Editing a minibinder against a plant pentatricopeptide repeat protein

The target, a pentatricopeptide repeat-containing protein from rosids, possibly just one domain of it: MSDKNVLTWTAMVTGLAIHGRGKEAIRLLDLMRVCDVKPNAVTFSSLFSACCHAGLVEEGLGLFDNMKSKWDLEPNIQHYGCIVDLLGRAGHLNEAYEFIMGMPVKPDAILWRSLLSACNVHEDVVMVRRWGRSSSSYSQS

The starting binder, 81 residues long: MSNKDLETLKKIMKLFLDSLKEDPEEIKKAFESIEELKKQLKSLMDFYKRAIKESKLSEDDIRRYERFHAKFKSEIKEILN

The predicted pose of the binder on its target:
């Protein structure tokens, strides 16, 4: 019952995640709890991906904090990478740094590549959106 | 970018540099090529330098951040050749 059900629920979470429907993906977690279906590590990986695509920073951090306390799941390196990506894309660099420094495991190369990529993507978005502020030049100098 | 964000970016870059020094081959594996890694690091260094200019910093802070930029660039070149 629970194994087959968790796979189905996780597939629905993943489907919502890839379509940028992060708040709906988080609501599925609530329904999983009501239906007495325990999420697993893959479920949370999908939820964090959904948060990343939708920019749901506070929601993602809350879910991460609850993994152990509410669901008795120890976050793995992939979960930490998702949160770092979420924070980096949002431009929350100080929070990303503190999060990395608090990790019980050593950051791997894939985590660093994700952070660098997210910082570069965030900078591009910020620079485009601030064009009207004091636009000195579109072409850089 | 706030002064706090710039200081944090410097700390992140330092952690990356330390990881690269410890095990450069492990870091290289995460990228499609050494050329991709160099390109991303150049973009990051350019962003860092632009952030220094756009921040409201004291002259002492500007010198401190620019010293780090120069050191980071030099050490990356040494490691990645």
């Amino acid at each position: 019952m629970s194994d087959k059900n968790v796979l189905t629920w996780t597939a629905m979470v993943t489907g919502l995640a890839i379509h940028g429907r992060g708040k709906e993906a988080i609501r599925l977690l609530d329904l999983m709890r009501v239906c007495d279906v325990k999420p697993n590590a893959v479920t949370f990986s999908s939820l964090f991906s959904a948060c990343c695509h939708a920019g749901l920073v506070e929601e993602g951090l809350g879910l991460f904090d609850n993994m152990k306390s509410k669901w008795d799941l120890e976050p793995n390196i992939q979960h930490y990478g998702c949160i770092v990506d979420l924070l980096g894309r949002a431009g929350h660099l100080n929070e990303a740094y503190e999060f990395i420094m608090g990790m019980p495991v050593k950051p791997d190369a894939i985590l660093w590549r994700s952070l660098l990529s997210a910082c570069n993507v965030h900078e591009d978005v910020v620079m485009v959106r601030r064009w009207g502020r004091s636009s000195s030049s579109y072409s850089q100098s | 970018m706030s002064n706090k964000d710039l200081e944090t970016l410097k700390k992140i870059m330092k952690l990356f540099l330390d990881s690269l020094k410890e095990d450069p081959e492990e870091i290289k594996k995460a990228f499609e090529s050494i050329e991709e890694l160099k390109k991303q690091l150049k973009s990051l260094m350019d962003f860092y330098k632009r952030a220094i200019k756009e921040s409201k910093l004291s002259e002492d802070d500007i010198r401190r951040y620019e010293r780090f930029h120069a050191k980071f660039k030099s050490e990356i070149k040494e490691i990645l050749n």

The site is a mostly helical face of the target. Binder helix 1 runs past target Leu93, Asn94, Tyr97 and Trp112 and ends near Lys106. Helix 2 meets target Ala109 and Arg113, and helix 3 crosses Leu116 toward Glu123. Residues numbered above 81 always belong to the target, and the rest to the binder.

All structures and binding outcomes here are computed, not measured. Each mutant is built on the baseline, the best design so far, and compared with it.

1. The modeled complex suggests that F16Y greatly loosens binding. Phe16, on helix 1, rests against target Trp112 and Leu116, and the mutant cannot be placed reliably on the target. Tyrosine adds only a hydroxyl, which may find neither room nor a hydrogen-bond partner in this greasy spot.

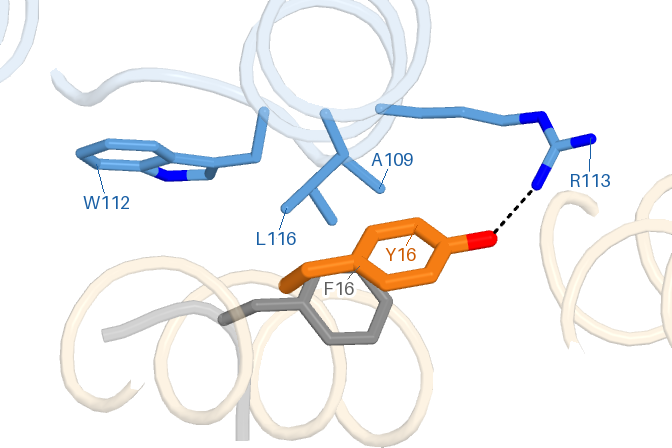
F16Y near target Trp112 and Leu116, with the old side chain gray, the new one orange and target residues blue. In every panel, a dashed line is a polar contact in that particular model; the discussion ignores those that don't recur across predictions.

2. With K4Q, the binder likely ranks alongside the baseline. Lys4, early in helix 1, touches target Asn94, while glutamine makes no lasting contact. That peripheral touch seems to be worth little, and the baseline stays.

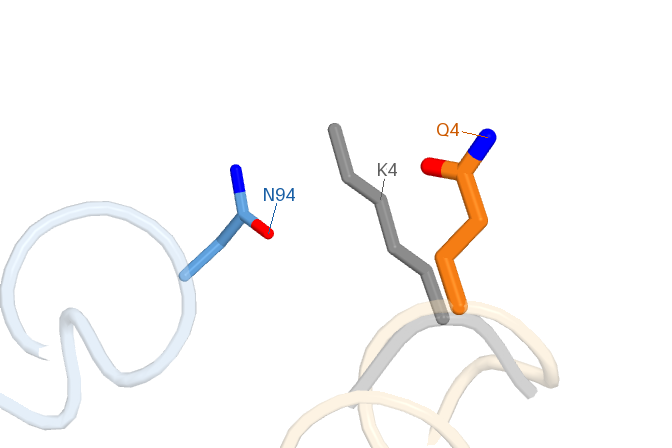
K4Q beside target Asn94.

3. The L15W, A30Y, F47D mutant should bind far less avidly than the baseline. Leu15 lies against target Tyr97, Met101 and Trp112, Ala30 against Ala109, Ile110 and Arg113, and Phe47 against Glu123. No trustworthy complex emerges. Tyrosine may crowd helix 2, and aspartate may repel Glu123, but the three edits cannot be separated here.

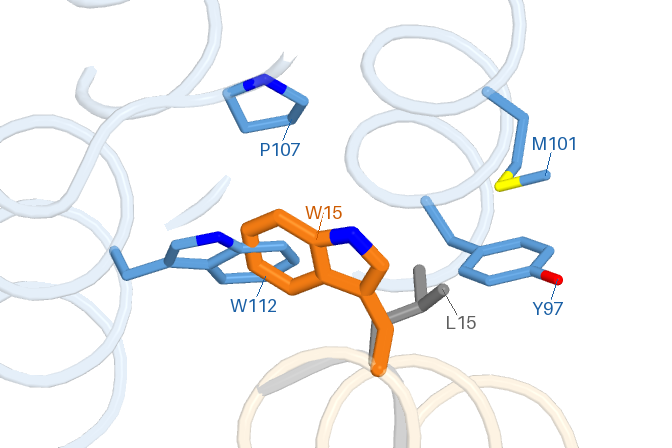
L15W, laid onto the earlier design's pose, with target Tyr97, Met101, Pro107 and Trp112.

4. After R50L, the binder is predicted to match the baseline in affinity. Arg50, on helix 3, forms a salt bridge with target Glu123 and touches Met127, and leucine keeps neither contact. Exposed salt bridges often add little, because water solvates the separated charges well. The edit is not kept.

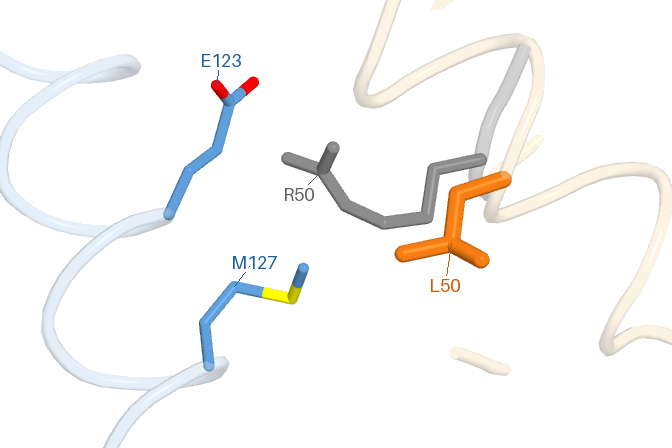
R50L with target Glu123 and Met127.

5. The modeled complex suggests that A30G tightens binding, and this mutant becomes the baseline. Glycine preserves the backbone hydrogen bond from helix 2 to target Arg113 but gives up alanine's packing against Ala109, Ile110 and Arg113. Leu15 also loses touch with target Tyr97. Lost contacts do not explain a gain, though removing the methyl may let the helix settle more comfortably.

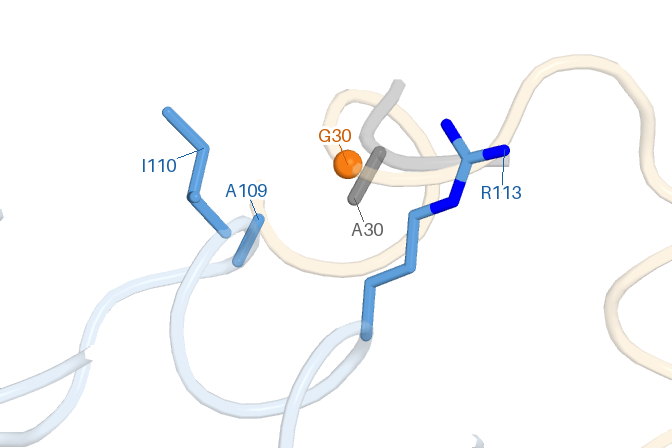
A30G with target Ala109, Ile110 and Arg113.

6. With M1L, the binder likely ranks level with the baseline, which stays. Met1 only grazes target Leu93, and leucine only grazes His122. The end of the chain appears too loosely engaged for this swap to matter.

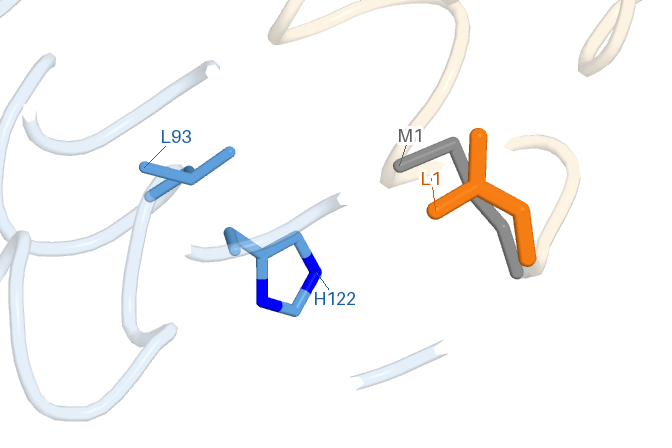
M1L with target Leu93 and His122.

7. The K11E, L15W, E54Q mutant should bind about as the baseline does. Glu11 lies against target Tyr97 as lysine did. Where Leu15 touched only Trp112, tryptophan also reaches Tyr97, Ile100, Met101 and Pro107. On helix 3, Gln54 loses the salt bridge to target Arg130. Gains and losses may cancel, or all may be small. No edit is kept, but position 15 can evidently hold a large ring, which shifts suspicion in mutant 3 toward the other edits.

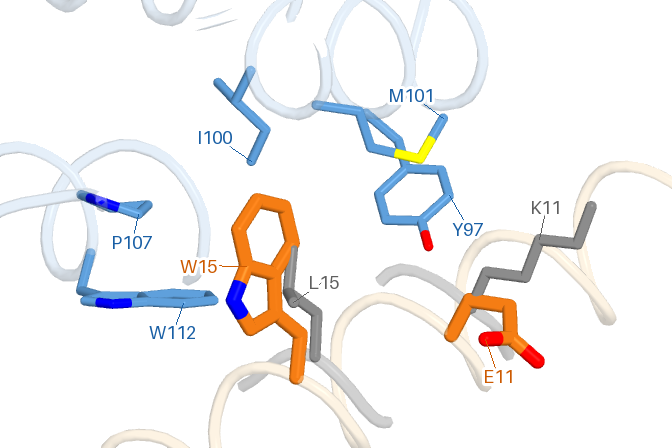
L15W and K11E with target Tyr97, Ile100, Met101, Pro107 and Trp112.

8. After I12Y, F16Y and F31L, the binder is expected to lose much of the baseline's affinity. Ile12 contacts target Tyr97 and Leu115, Phe16 contacts Trp112 and Leu116, and Phe31, in the loop after helix 2, contacts Arg113 and Leu116. The mutant has no dependable bound position. F16Y was very damaging alone, so we learn little about its companions.

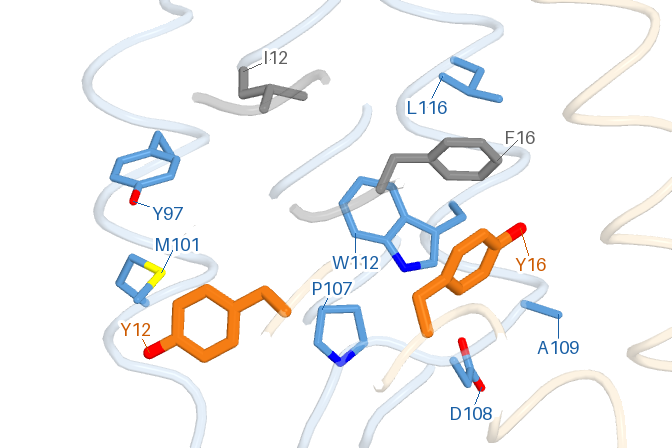
I12Y and F16Y, laid onto the earlier design's pose, with target residues including Tyr97, Trp112 and Leu116.

9. The modeled complex suggests that E22K loosens binding. Glu22, at the end of helix 1, forms a salt bridge with target Lys106, and the edit puts two positive charges close together. A new contact between Leu9 and target Leu93 does not make up for it. Unlike R50L, this edit replaces attraction with repulsion, the probable source of the cost.

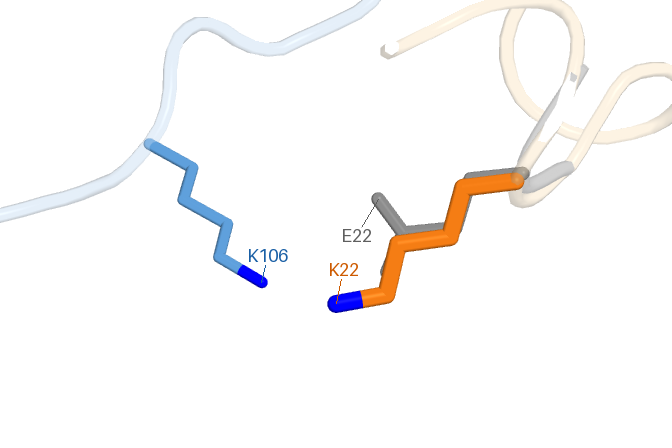
E22K beside target Lys106.

10. With L9S, E22V and G30M, the binder likely ranks far below the baseline. Leu9 has no stable target contact in the baseline, Glu22 pairs with Lys106, and Gly30 hydrogen-bonds to Arg113. The mutant yields no convincing complex. Bulk at position 30 is again a suspect, but so are the removed charge and a serine that may weaken helix 1.

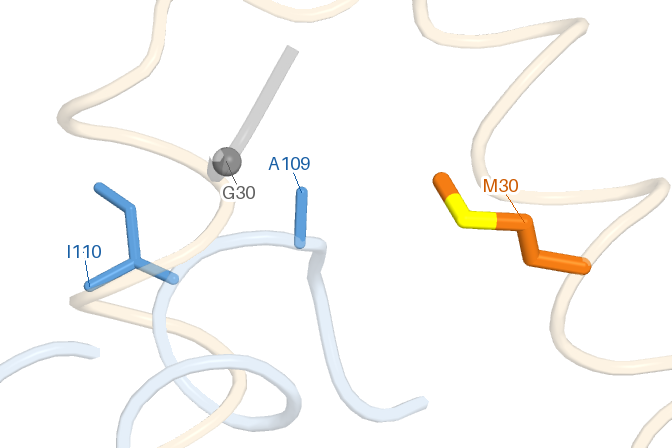
G30M, laid onto the earlier design's pose, with target Ala109 and Ile110.

11. The S19A mutant should bind more avidly than the baseline, and it takes over that role. Serine and alanine both sit against target Trp112. Further up helix 1, Leu9 and Ile12 now reach target Cys119 and Leu15 regains Tyr97, while Gln40 loses a hydrogen bond to the Ser117 backbone. Serine hydrogen-bonded to Trp112 in the starting design but no longer did in the baseline, so dropping its hydroxyl plausibly costs little. Alanine also favors a helix and suits a nonpolar neighbor.

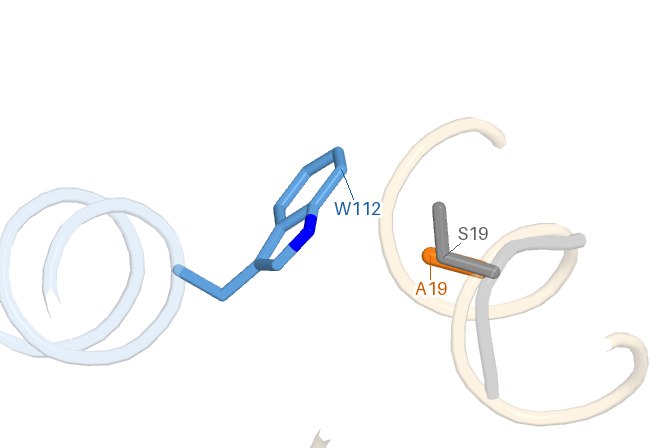
S19A against target Trp112.

12. After L37R, the binder is predicted to show a large loss in affinity. Leu37, on helix 3, only brushes target Leu116, and arginine makes no lasting contact. Yet Phe31 and Leu41 both let go of Leu116, and Ser43 loses its hydrogen bond to Asn120, although Glu32 gains a salt bridge to Arg113. Leu37 probably supports the surrounding hydrophobic cluster, which a charge would disrupt.

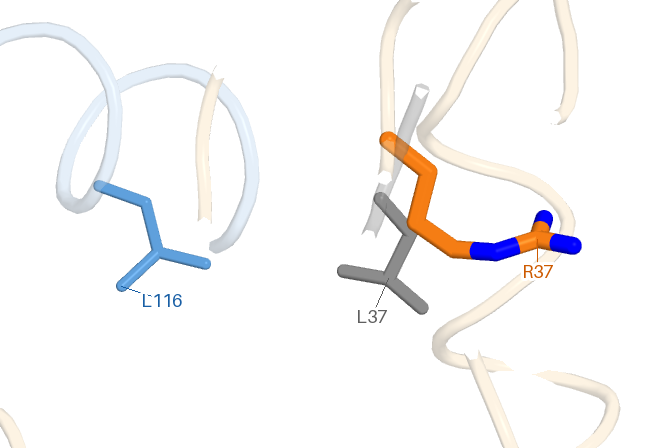
L37R near target Leu116.

13. The modeled complex suggests that M1I, L44Y and F47L together greatly loosen binding. Ile1 loses a faint touch on target Arg130. On helix 3, Tyr44 keeps Leu116 and adds Cys119 but loses the backbone hydrogen bond to Asn120, while Leu47 keeps Glu123 and loses His122. Leu9 and Ile12 part from Cys119, and Ser43 from Asn120. The larger tyrosine may wedge the surfaces apart, though no mutant tests it alone.

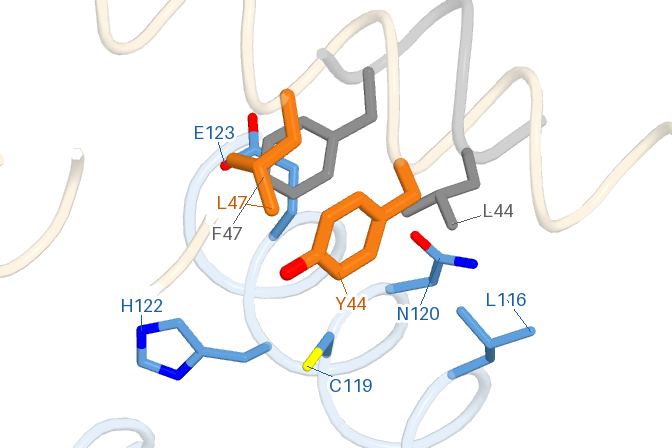
L44Y and F47L with target Leu116, Cys119, Asn120, His122 and Glu123.

14. With K11M, L15V and K29R, the binder likely ranks below the baseline. Met11 keeps lysine's contact with target Tyr97, and Arg29, on helix 2, skims Ala109 as lysine did. Val15 retains Tyr97, Met101 and Trp112 but falls short of Ile100. Gln40 and Leu44 also lose backbone hydrogen bonds to Asn120. Valine, shorter than leucine and less suited to helices, is a plausible cause.

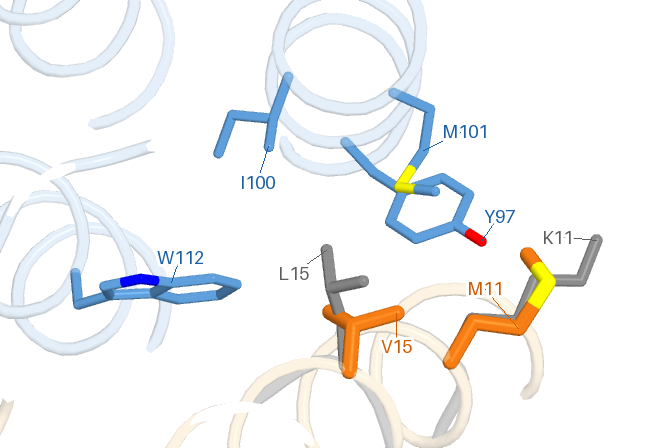
L15V and K11M with target Tyr97, Ile100, Met101 and Trp112.

15. The K11M mutant should bind much as the baseline does, and it is not kept. Either side chain lies against target Tyr97, suggesting that the aliphatic stem matters more than the charge. This points to L15V or K29R for the previous loss, with the contacts favoring L15V as the explanation.

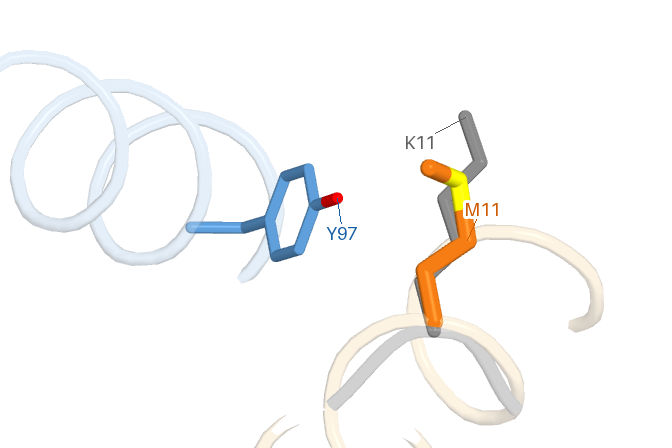
K11M against target Tyr97.

16. After D5E, I27V and S43R, the binder is expected to gain affinity, and all three edits enter the baseline. Asp5, on helix 1, had no stable contact, whereas the longer glutamate touches target His122 and forms a salt bridge with Arg129. Val27, on helix 2, keeps isoleucine's contact with Trp112. On helix 3, Arg43 trades serine's hydrogen bond to Asn120 for packing against it and salt bridges to Glu123 and Asp124. The new charge pairs are an attractive explanation, but the credit belongs to the set.

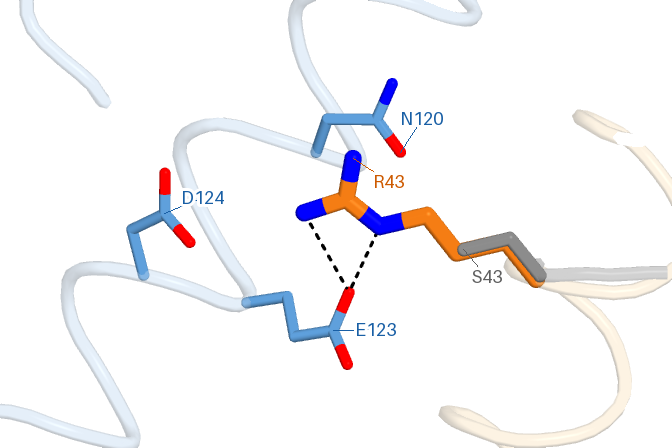
S43R with target Asn120, Glu123 and Asp124.

17. The modeled complex suggests that F47Q leaves binding essentially unchanged. Phe47 covers target His122, Glu123 and Val126. Glutamine keeps only Glu123 but adds a hydrogen bond to the Cys119 backbone. Elsewhere, Arg43 loses its salt bridge to Glu123 and Lys11 gains one to Glu98. The polar contact may offset the lost packing, and the baseline stays.

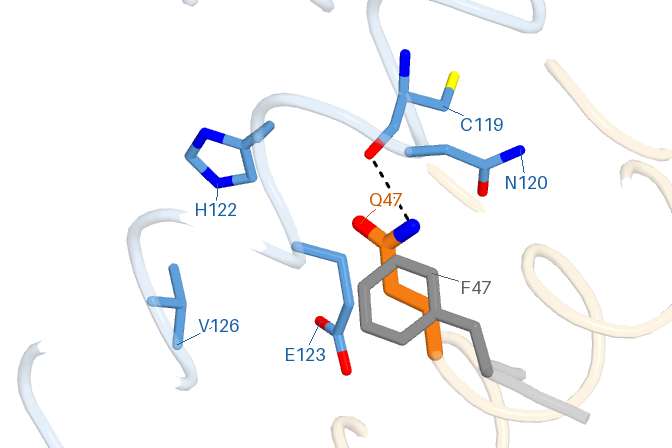
F47Q with target Cys119, Asn120, His122, Glu123 and Val126.

18. With V27A, the binder likely ranks below the baseline. Valine rests against target Trp112, which alanine scarcely reaches, and Gln40 and Leu44 lose contact with Leu116. Isoleucine and valine both fill this space, so alanine is probably too small.

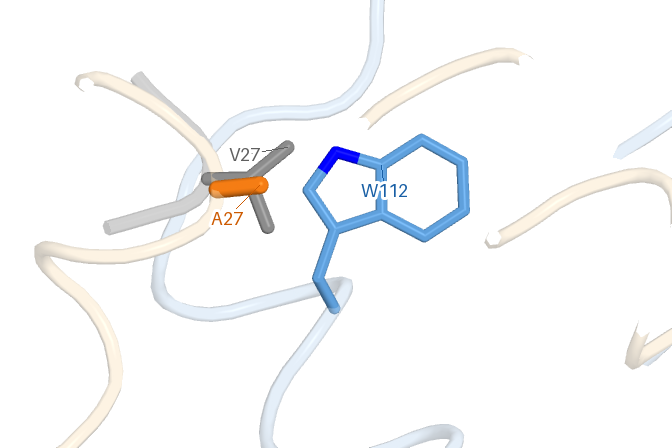
V27A beside target Trp112.

19. The E26I, K39R, F47Q mutant should bind about as avidly as the baseline. On helix 2, Ile26 still touches target Asp108 but loses glutamate's contact with Ala109, including a hydrogen bond to its backbone. Neither lysine nor arginine at position 39 engages the target, and Gln47 again hydrogen-bonds to the Cys119 backbone. Since F47Q alone was neutral, the other two edits seem to have little net effect. None is kept.

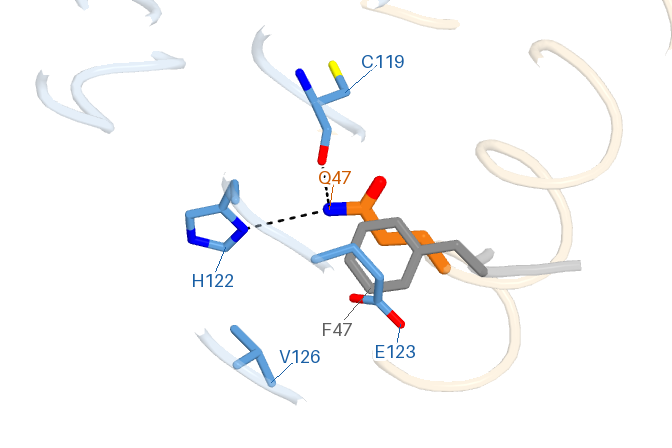
F47Q with target Cys119, His122, Glu123 and Val126.

The best design is mutant 16, which carries D5E, S19A, I27V, A30G and S43R and is predicted to bind far better than the starting binder, through a confidently modeled interface.

Its sequence: MSNKELETLKKIMKLFLDALKEDPEEVKKGFESIEELKKQLKRLMDFYKRAIKESKLSEDDIRRYERFHAKFKSEIKEILN

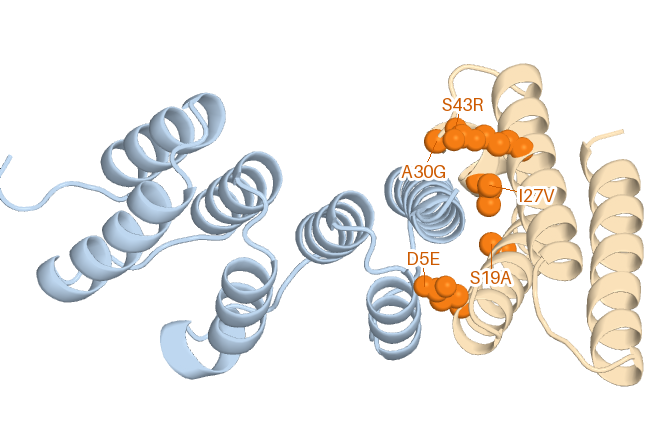
The final complex, with the target pale blue, the binder pale orange and side chains that differ from the start as orange spheres.

The predictions favor a closely fitted nonpolar center over target Tyr97, Trp112 and Leu116, supplied by binder Ile12, Leu15, Phe16, Ala19, Val27, Phe31 and Leu44, with Leu37 in support. Size matters at each position. Phenylalanine is favored over tyrosine at 16, alanine over serine at 19, and glycine over alanine at 30. Position 27 wants more than alanine, and position 15 appears to accept leucine or tryptophan.

Around that center, the predictions favor complementary charges: Glu22 facing target Lys106 and, on the evidence of a combined mutant, Glu5 facing Arg129 and Arg43 facing Glu123 and Asp124. Positions 1, 4, 11 and 50 tolerate the single edits tried, and 47 accepts phenylalanine or glutamine.

The clearest things to avoid are a hydroxyl on the ring at 16 and a positive charge at 22 or 37. Bulky residues at 30, tyrosine at 44, valine at 15 and aspartate at 47 are also suspect, although each appears only alongside other edits.